# Substitutions in a minibinder against bacterial translation initiation factor IF-3

Target, translation initiation factor IF-3: MRPMGNQQTRNPAQDGPRINDRIKATEVRLISDTGEQVGVLPIREALMRAEELGLDLVEVSPDAKPPVCRLIDYGKFKYQQSKKAQEAKKKQVVIEVKEINLTPNTDKHDIETKQNHIKRWIAEKARVRVGVKFRGREMSHIDLGYKALQELMTGLEEIVVQESTPRMEGRRLVVTLLPKSEKV

Starting minibinder: SEEEDDVISRAFKVAPALALAQMRLEQRRAEEGPSGLIDGMLAEIASLKEQLAAAVVALEDEEDPAGKQRIIAYIRRLRAYIRERLRYMRSQ

A model of the two together, with the target as the first chain:
């Protein structure tokens, strides 16, 4: 019986399973600490077995008839379950593509600002699509666009690799930057 | 228009080839010393770059559809000529 106003919930996904004295059933199907099915026992006897082994009685299938319970160290189980979920999230890789735009005449300060953005995004394992946009008049000075890209790349060589050589796409000179394969 | 955007896009694809040709000829001049042939080809590249850029600007500024078609046709011919000239310059 809880003494506070906080509602005791029956949703195992949110509050975790019932354990020990929180189990309401009068009989349970017991699974031992080794995974062996012991059988159907009165709750009092199941609790005694848990106490004798220094383990928790955990109601793992509350909807079963009778409910299924296991003898486990619940603190250790929760830690391992949380660790497995954390490791599964690490294996989920979402590749983001960020965009940076320059002109052939982008000044040094703006280039430095864009370099800092690239460093942050590359550290987050994003890809960076860089485009130099030309006006019609600037077509005679395509070399300035390549120079702007080269200046942007200064100081980034150790953390990025170009996916391919820069290419013209419409009025833009475009290249995609990838995180360099790190040793990690 | 889609045709206008396509011809401009194709013009921009030729511009890197002109820049590369210029860079290679400048490197040859630095290594081999002055050459009337190399200087002539560099002047031609500069002129072709200007002609291509001017044609694209003229296309963007033109409001008359018949005028746009004439400029589009000119840009297509200029691109073809540039390809021929670049092939020649590579053979020298």

All structures and binding effects described here were predicted by computation, and none was measured in the laboratory.

## Binder helices 1 and 2

Step 1. A11Q+F12Y+P16T: a worse predicted binder than the starting design, which remained the parent sequence. All three positions lay in helix 1. Neither design could be placed reliably on the target, so no contact explained the decline.

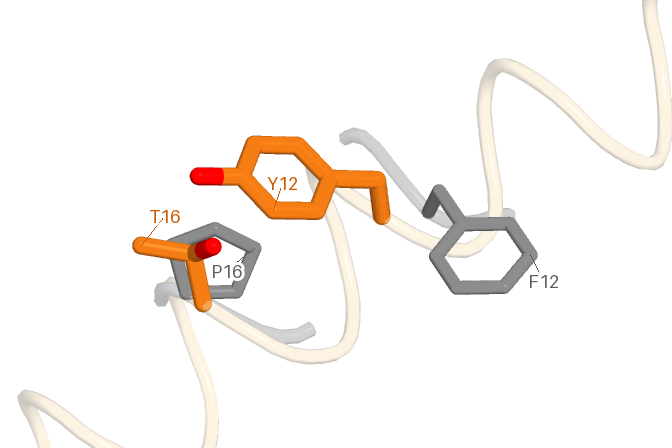
F12Y and P16T, with the old binder overlaid on the new pose, old side chains in gray and new ones in orange; target residues, blue elsewhere, are too distant to be drawn. Dashes in these pictures mark polar contacts in a single prediction; a bond that most other predictions lack is treated as absent in the text.

Step 2. As for E60D, the binder was predicted to bind worse. The substitution shortened an acidic side chain in helix 2 while keeping its charge. The binding geometry was uncertain before and after, and Glu60 was retained.

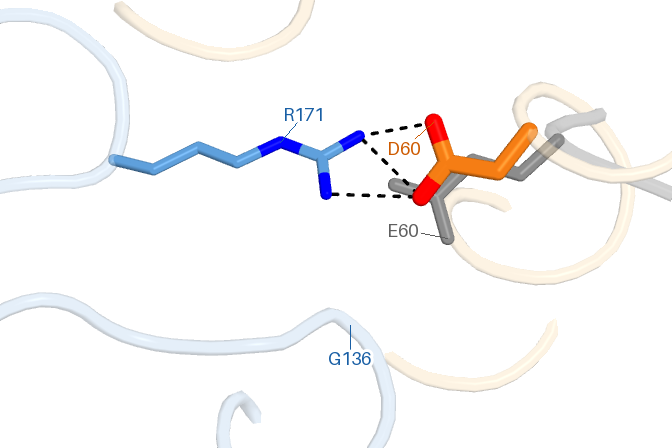
E60D with target Gly136 and Arg171.

Step 3. The A15G+A21I mutant looked like a step backward in the predictions and was dropped. Glycine and isoleucine both favor helices less than alanine does, so helix 1 may have been destabilized, but no dependable model of the complex was available.

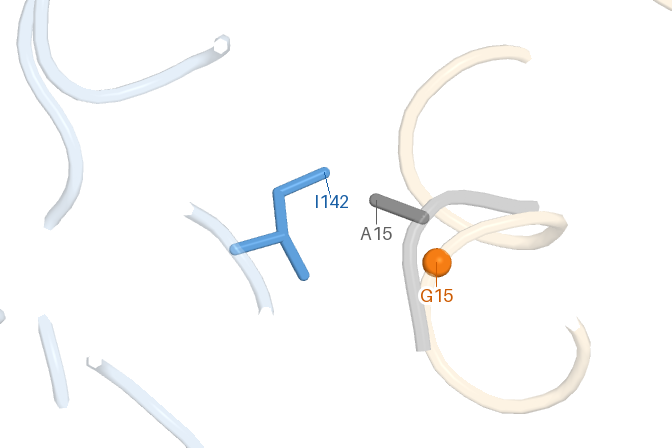
A15G with target Ile142, the old binder overlaid on the new pose.

Step 4. In silico, the S9N+E60D variant's affinity declined relative to the parent sequence, still the starting design. The placement on the target remained unresolved. Because E60D had been unfavorable alone, little could be learned about Asn9 in helix 1.

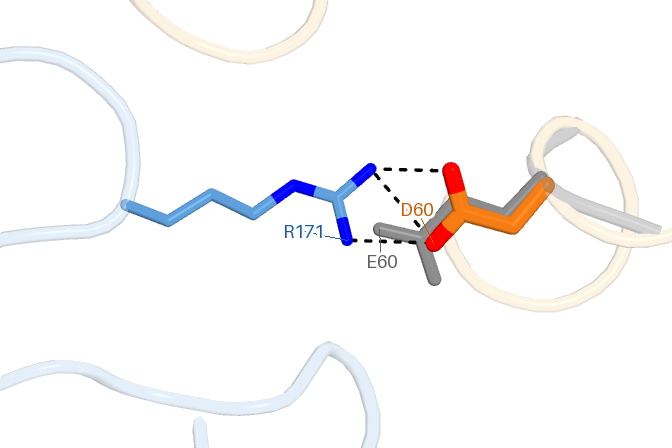
E60D with target Arg171, the old binder overlaid on the new pose.

Step 5. P16K: a far better predicted binder, adopted as the parent sequence. The complex now had a well-defined arrangement. From helix 1, Lys16 formed a salt bridge with target Glu51, lay against target Tyr146, Met168 and Leu173, and hydrogen-bonded to the backbone of target Pro166.

Removing proline may have regularized the helix, although that had not sufficed in the variant containing P16T. The reach of lysine probably mattered too, since its methylene groups can cover nonpolar surface while its amine finds polar partners.

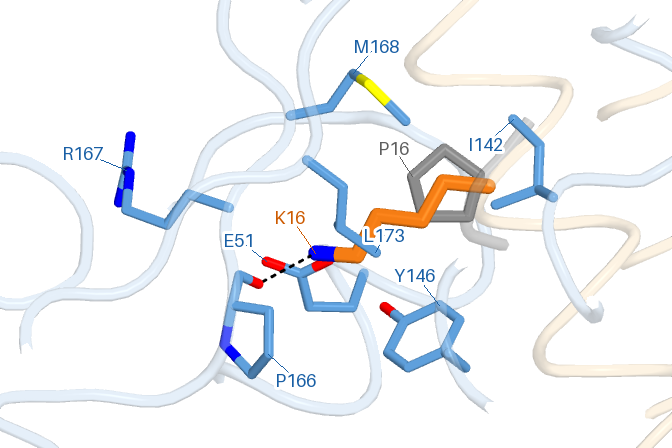
P16K with target Glu51, Tyr146, Pro166, Met168 and Leu173, the old binder overlaid on the new pose.

## The target helix at Ile142–Tyr146 and outlying contacts

Step 6. With A19L, the binder ended up binding worse in the model, and Ala19 was kept. This helix 1 alanine had contacted only target Ile142, whereas leucine also reached Asp143 and Tyr146. However, binder Phe12 lost target Ile142, binder Lys13 lost target Met168, and binder Lys16 traded its packing against target Tyr146 for a hydrogen bond. In this background, the added bulk seemed to unseat its neighbors.

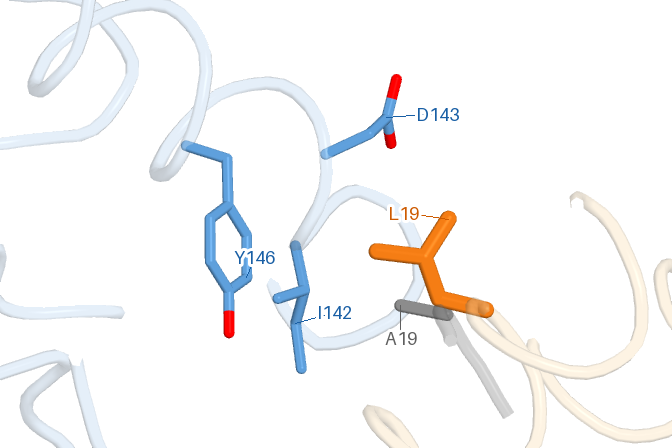
A19L with target Ile142, Asp143 and Tyr146.

Step 7. The A19L+L20M+K49R mutant looked like a large setback in predicted binding and was discarded. Leu19 made the same contacts as in step 6, while binder residue 20 left target Tyr146 for Glu51 and Glu52. In helix 2, Arg49 preserved the lysine's interactions with target Ser140 and Asp143. Binder Lys16 no longer rested on target Tyr146 or Leu173, a plausible cause that could not be assigned to any one substitution.

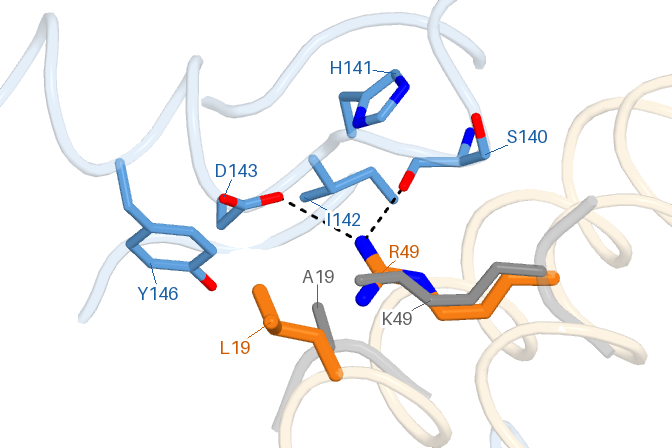
K49R and A19L with target Ser140, Ile142, Asp143 and Tyr146.

Step 8. The computed affinity of R24E+E60G+R90K fell far below that of the parent sequence, which was kept. Binder Glu60 had formed a salt bridge with target Arg171, and Arg90 in helix 3 had formed one with target Glu52, which binder Arg24 only grazed. The variant had no reliable placement. Lost charge pairing or a glycine within helix 2 could have contributed.

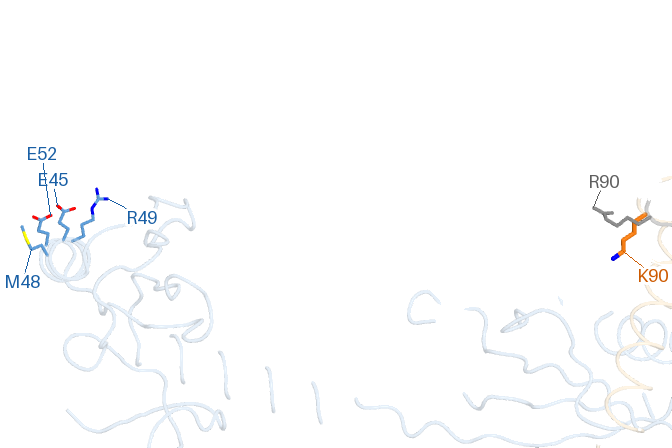
R90K with target Glu45, Met48, Arg49 and Glu52.

Step 9. A19M+R24N+L52I: a far worse predicted binder, not carried forward. Like leucine, Met19 spanned target Ile142, Asp143 and Tyr146. Asn24 made no lasting contact, and Ile52 in helix 2 stayed against target Met139. The binder gained hydrogen bonds to the backbone of target Met168 and Gly170, but its Phe12 lost target Ile142 and its Lys16 lost target Leu173. A larger residue 19 again coincided with poorer packing nearby.

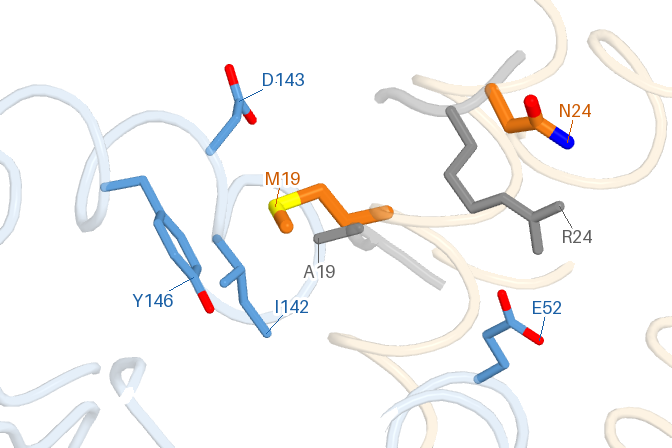
A19M and R24N with target Glu52, Ile142, Asp143 and Tyr146.

## The target's Gly170–Arg171 loop and adjoining strands

Step 10. As for S9D, the binder was expected to bind worse, and the parent sequence stood. Ser9 in helix 1 had only brushed target Gly170. Aspartate sat more closely against it and formed a salt bridge with target Lys76, while binder Val57 lost target Gly136. The contacts, mostly gains, did not account for the decline.

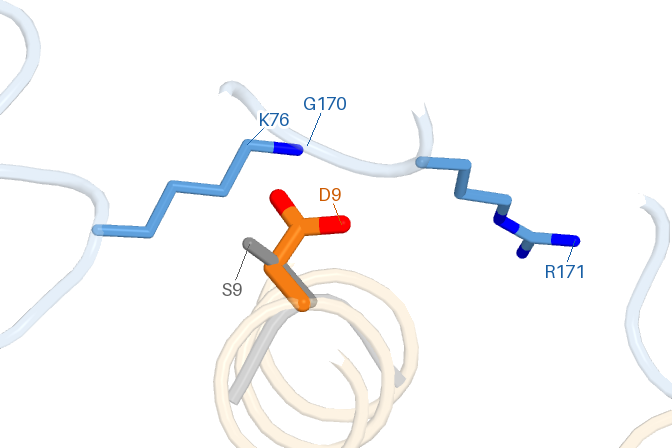
S9D with target Lys76, Gly170 and Arg171.

Step 11. The F12L+R79A mutant looked like a major step backward in the model and was rejected. It no longer adopted a well-defined pose. Binder Phe12 had nestled among target Phe134, Met139, Ile142, Met168 and Arg171, whereas Arg79 in helix 3 had scarcely reached target Asp73. Underfilling of that largely hydrophobic site by leucine was the likelier cause, although the substitutions were not tested separately.

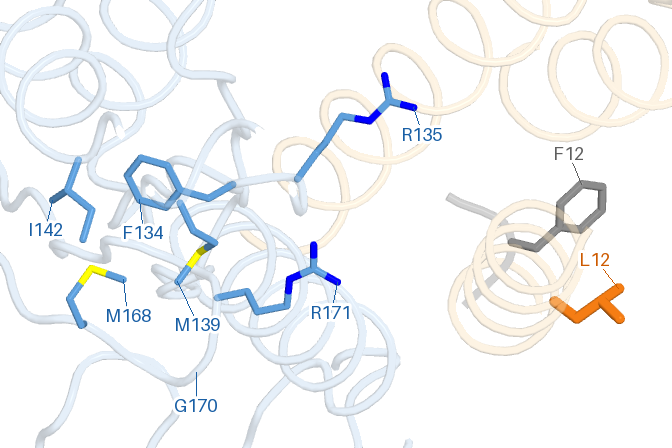
F12L with target Phe134, Met139, Ile142, Met168 and Arg171.

Step 12. In silico, the S9D+K16F+K49R variant's affinity improved over the parent sequence, which it replaced. Phe16 gave up the lysine's salt bridge and hydrogen bond but laid an aromatic ring against target Tyr146, Met168 and Leu173, and binder Lys13 took over the pairing with target Glu51. Binder Asp9 and Asp5 both formed salt bridges with target Arg171. Binder Arg49 kept the bridge to target Asp143 but lost target Ser140.

A ring should suit the nonpolar patch, and acids the basic loop. No substitution could be credited individually, however, and S9D alone had been unfavorable.

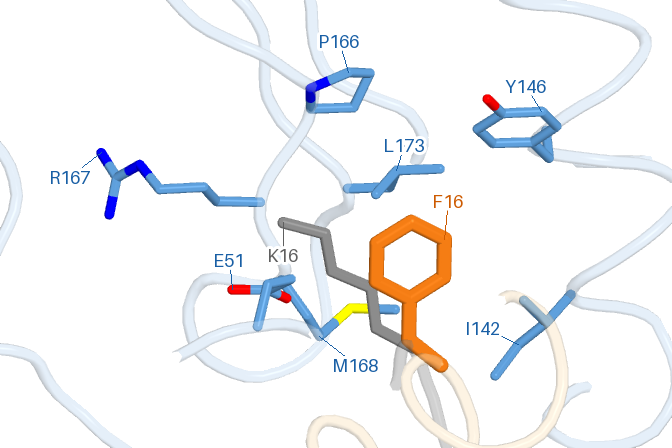
K16F with target Glu51, Tyr146, Met168 and Leu173.

Step 13. D5W: a far worse predicted binder, so Asp5 was retained. Near the start of helix 1, tryptophan lay against target Arg171 in place of the aspartate's salt bridge. This single substitution suggested that a complementary charge was worth more here than a large contact surface.

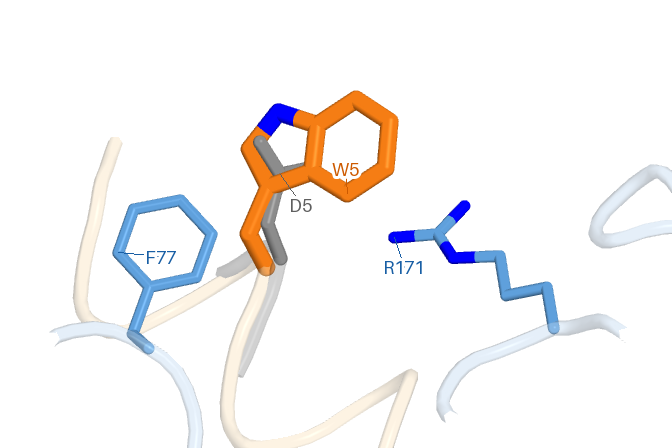
D5W with target Phe77 and Arg171.

## The contact face of helix 1 and its flanks

Step 14. With A19L+R24Q, the binder ended up binding better in the prediction and became the parent sequence. Ala19 had only skimmed target Ile142 and Asp143, whereas Leu19 engaged both, along with Tyr146. Gln24 lacked the arginine's marginal contact with target Glu52. The pose shifted: binder Glu60 gained a hydrogen bond to the backbone of target Gly136, while binder Arg10 and Lys13 lost salt bridges with target Asp73 and Glu51, respectively.

The contrast with step 6 suggested a dependence on context. Leucine may have fitted better beside binder Phe16 than beside Lys16, although R24Q or the other intervening substitutions could also have been responsible.

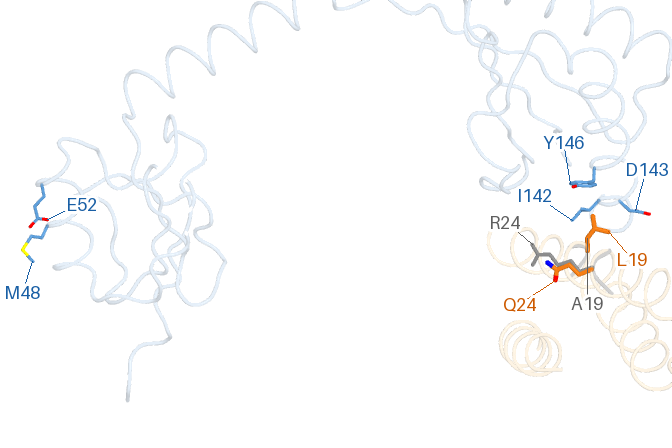
A19L and R24Q with target Glu52, Ile142, Asp143 and Tyr146.

Step 15. The I8F+A11R+L19N mutant looked like a severe loss of predicted binding and was set aside. Its position on the target became uncertain. Binder Ile8 had leaned on target Arg171, Ala11 had lain at the edge of target Met139, and Leu19 had covered target Ile142, Asp143 and Tyr146. Polar asparagine probably suited that last surface poorly, but the two bulkier residues may also have interfered.

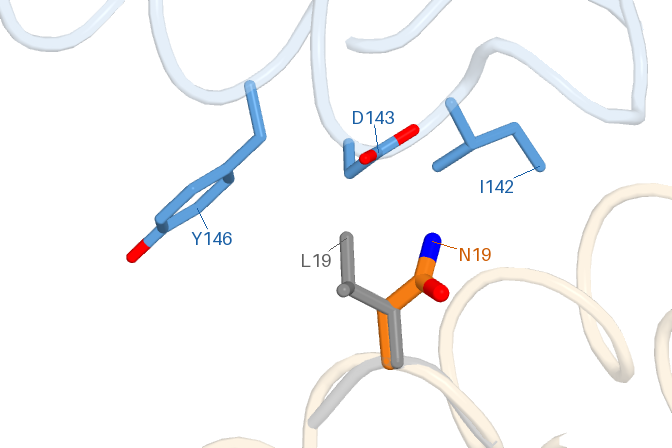
L19N with target Ile142, Asp143 and Tyr146, the variant overlaid on the earlier design's pose.

Step 16. The modelled affinity of A11Y+K13G+V57G declined relative to the parent sequence, which was unchanged. Tyr11 reached much farther than alanine, contacting target Arg137, Met139 and Ile142 and hydrogen-bonding to the Arg137 backbone. Gly13 remained marginal to target Met168, and Gly57 lost the valine's contact with target Arg137. Binder Phe12 also lost target Gly136 and Met139. That disturbance, or a new glycine in both helices 1 and 2, may have outweighed the added contacts.

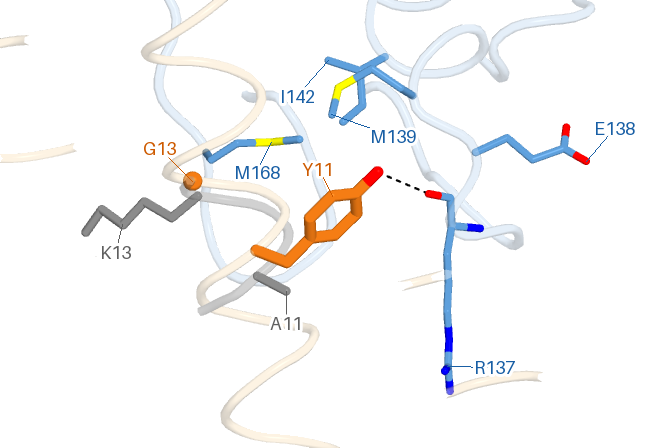
A11Y and K13G with target Arg137, Met139, Ile142 and Met168.

Step 17. F12G+K13E: a far worse predicted binder, also discarded. Without the ring, binder residue 12 kept only glancing contact with target Met139, Ile142 and Met168. Helix 2 loosened too, as Leu52 and Ala53 lost target Met139 and Val56 lost target Gly136. Glu13 met target Met168 more closely than lysine had. Together with step 11, this pointed to Phe12 as an anchor, although the charge reversal may have added to the loss.

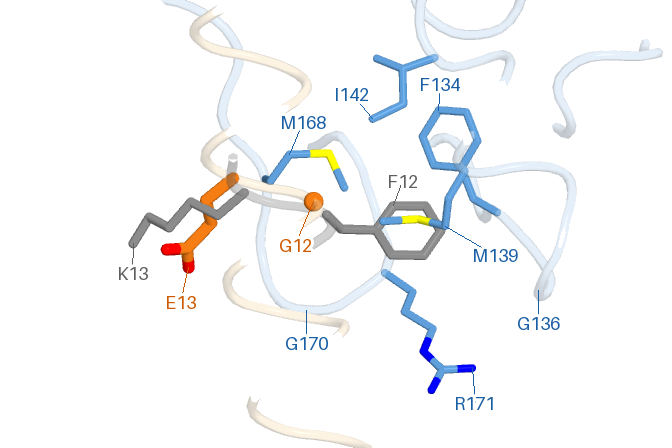
F12G and K13E with target Phe134, Met139, Ile142, Met168 and Arg171.

Step 18. As for K13R, the binder was predicted to bind about as well as before, and Lys13 was kept. The lysine had hardly reached target Met168. Arginine contacted target Met168 and Gly54, formed salt bridges with target Glu51 and Asp56, and hydrogen-bonded to the backbone of target Leu55. Repulsion from nearby target Lys78, or the cost of desolvating and ordering these groups, may have cancelled the gains.

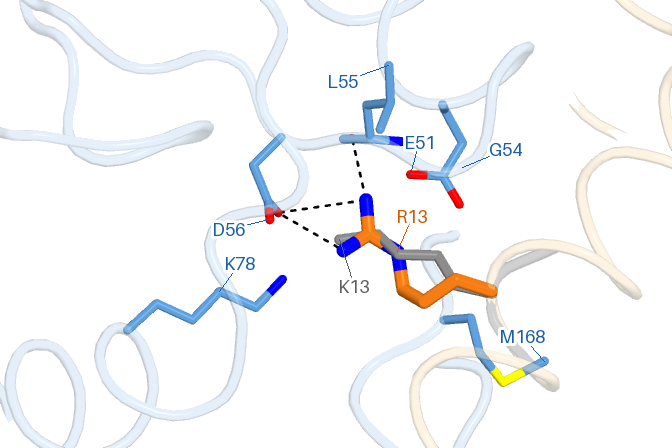
K13R with target Glu51, Gly54, Leu55, Asp56, Lys78 and Met168, the old binder overlaid on the new pose.

## The interface as a whole

The best design arose in step 14 and carried S9D+P16F+A19L+R24Q+K49R relative to the starting design. It was predicted to bind far better than the start, with a confidently modelled interface.

Final minibinder: SEEEDDVIDRAFKVAFALLLAQMQLEQRRAEEGPSGLIDGMLAEIASLREQLAAAVVALEDEEDPAGKQRIIAYIRRLRAYIRERLRYMRSQ

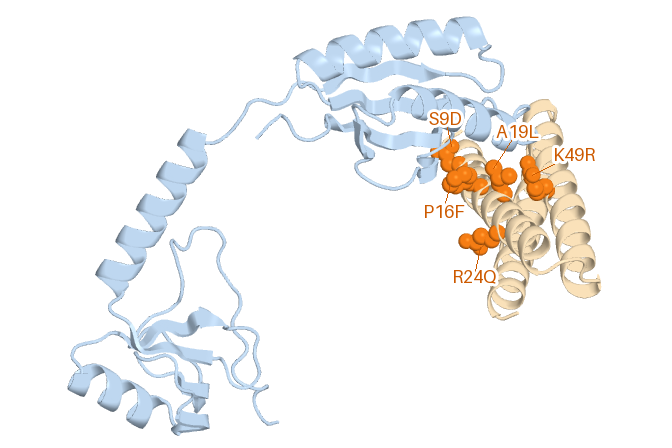
The final complex, with the target in pale blue, the binder in pale orange and side chains that differ from the start as orange spheres.

The predictions favored a hydrophobic ridge along binder helix 1. Phe12 filled the site lined by target Phe134, Met139, Ile142 and Met168. Position 16 called for a side chain large enough to cover target Tyr146, Met168 and Leu173, as lysine and then phenylalanine did. Leu19 and Met23 extended the ridge over target Tyr146, although leucine appeared in an improved design only alongside Phe16 and Gln24. From helix 2, small or aliphatic residues at 52, 53, 56 and 57 covered the target's Gly136–Ser140 loop.

Around this core, the favored design placed complementary charges: Asp5 and Asp9 against target Arg171, Arg49 against target Asp143, and Asp61 against target Arg137. Binder Glu60 hydrogen-bonded to the backbone of target Gly136.

The predictions argued against proline at binder position 16 and tryptophan in place of Asp5. On the weaker evidence of combined substitutions, they also disfavored a smaller residue at 12, asparagine at 19 and glycine within the helices. Additional contacts did not reliably improve predicted binding, particularly when packing at positions 12 or 16 was lost in exchange.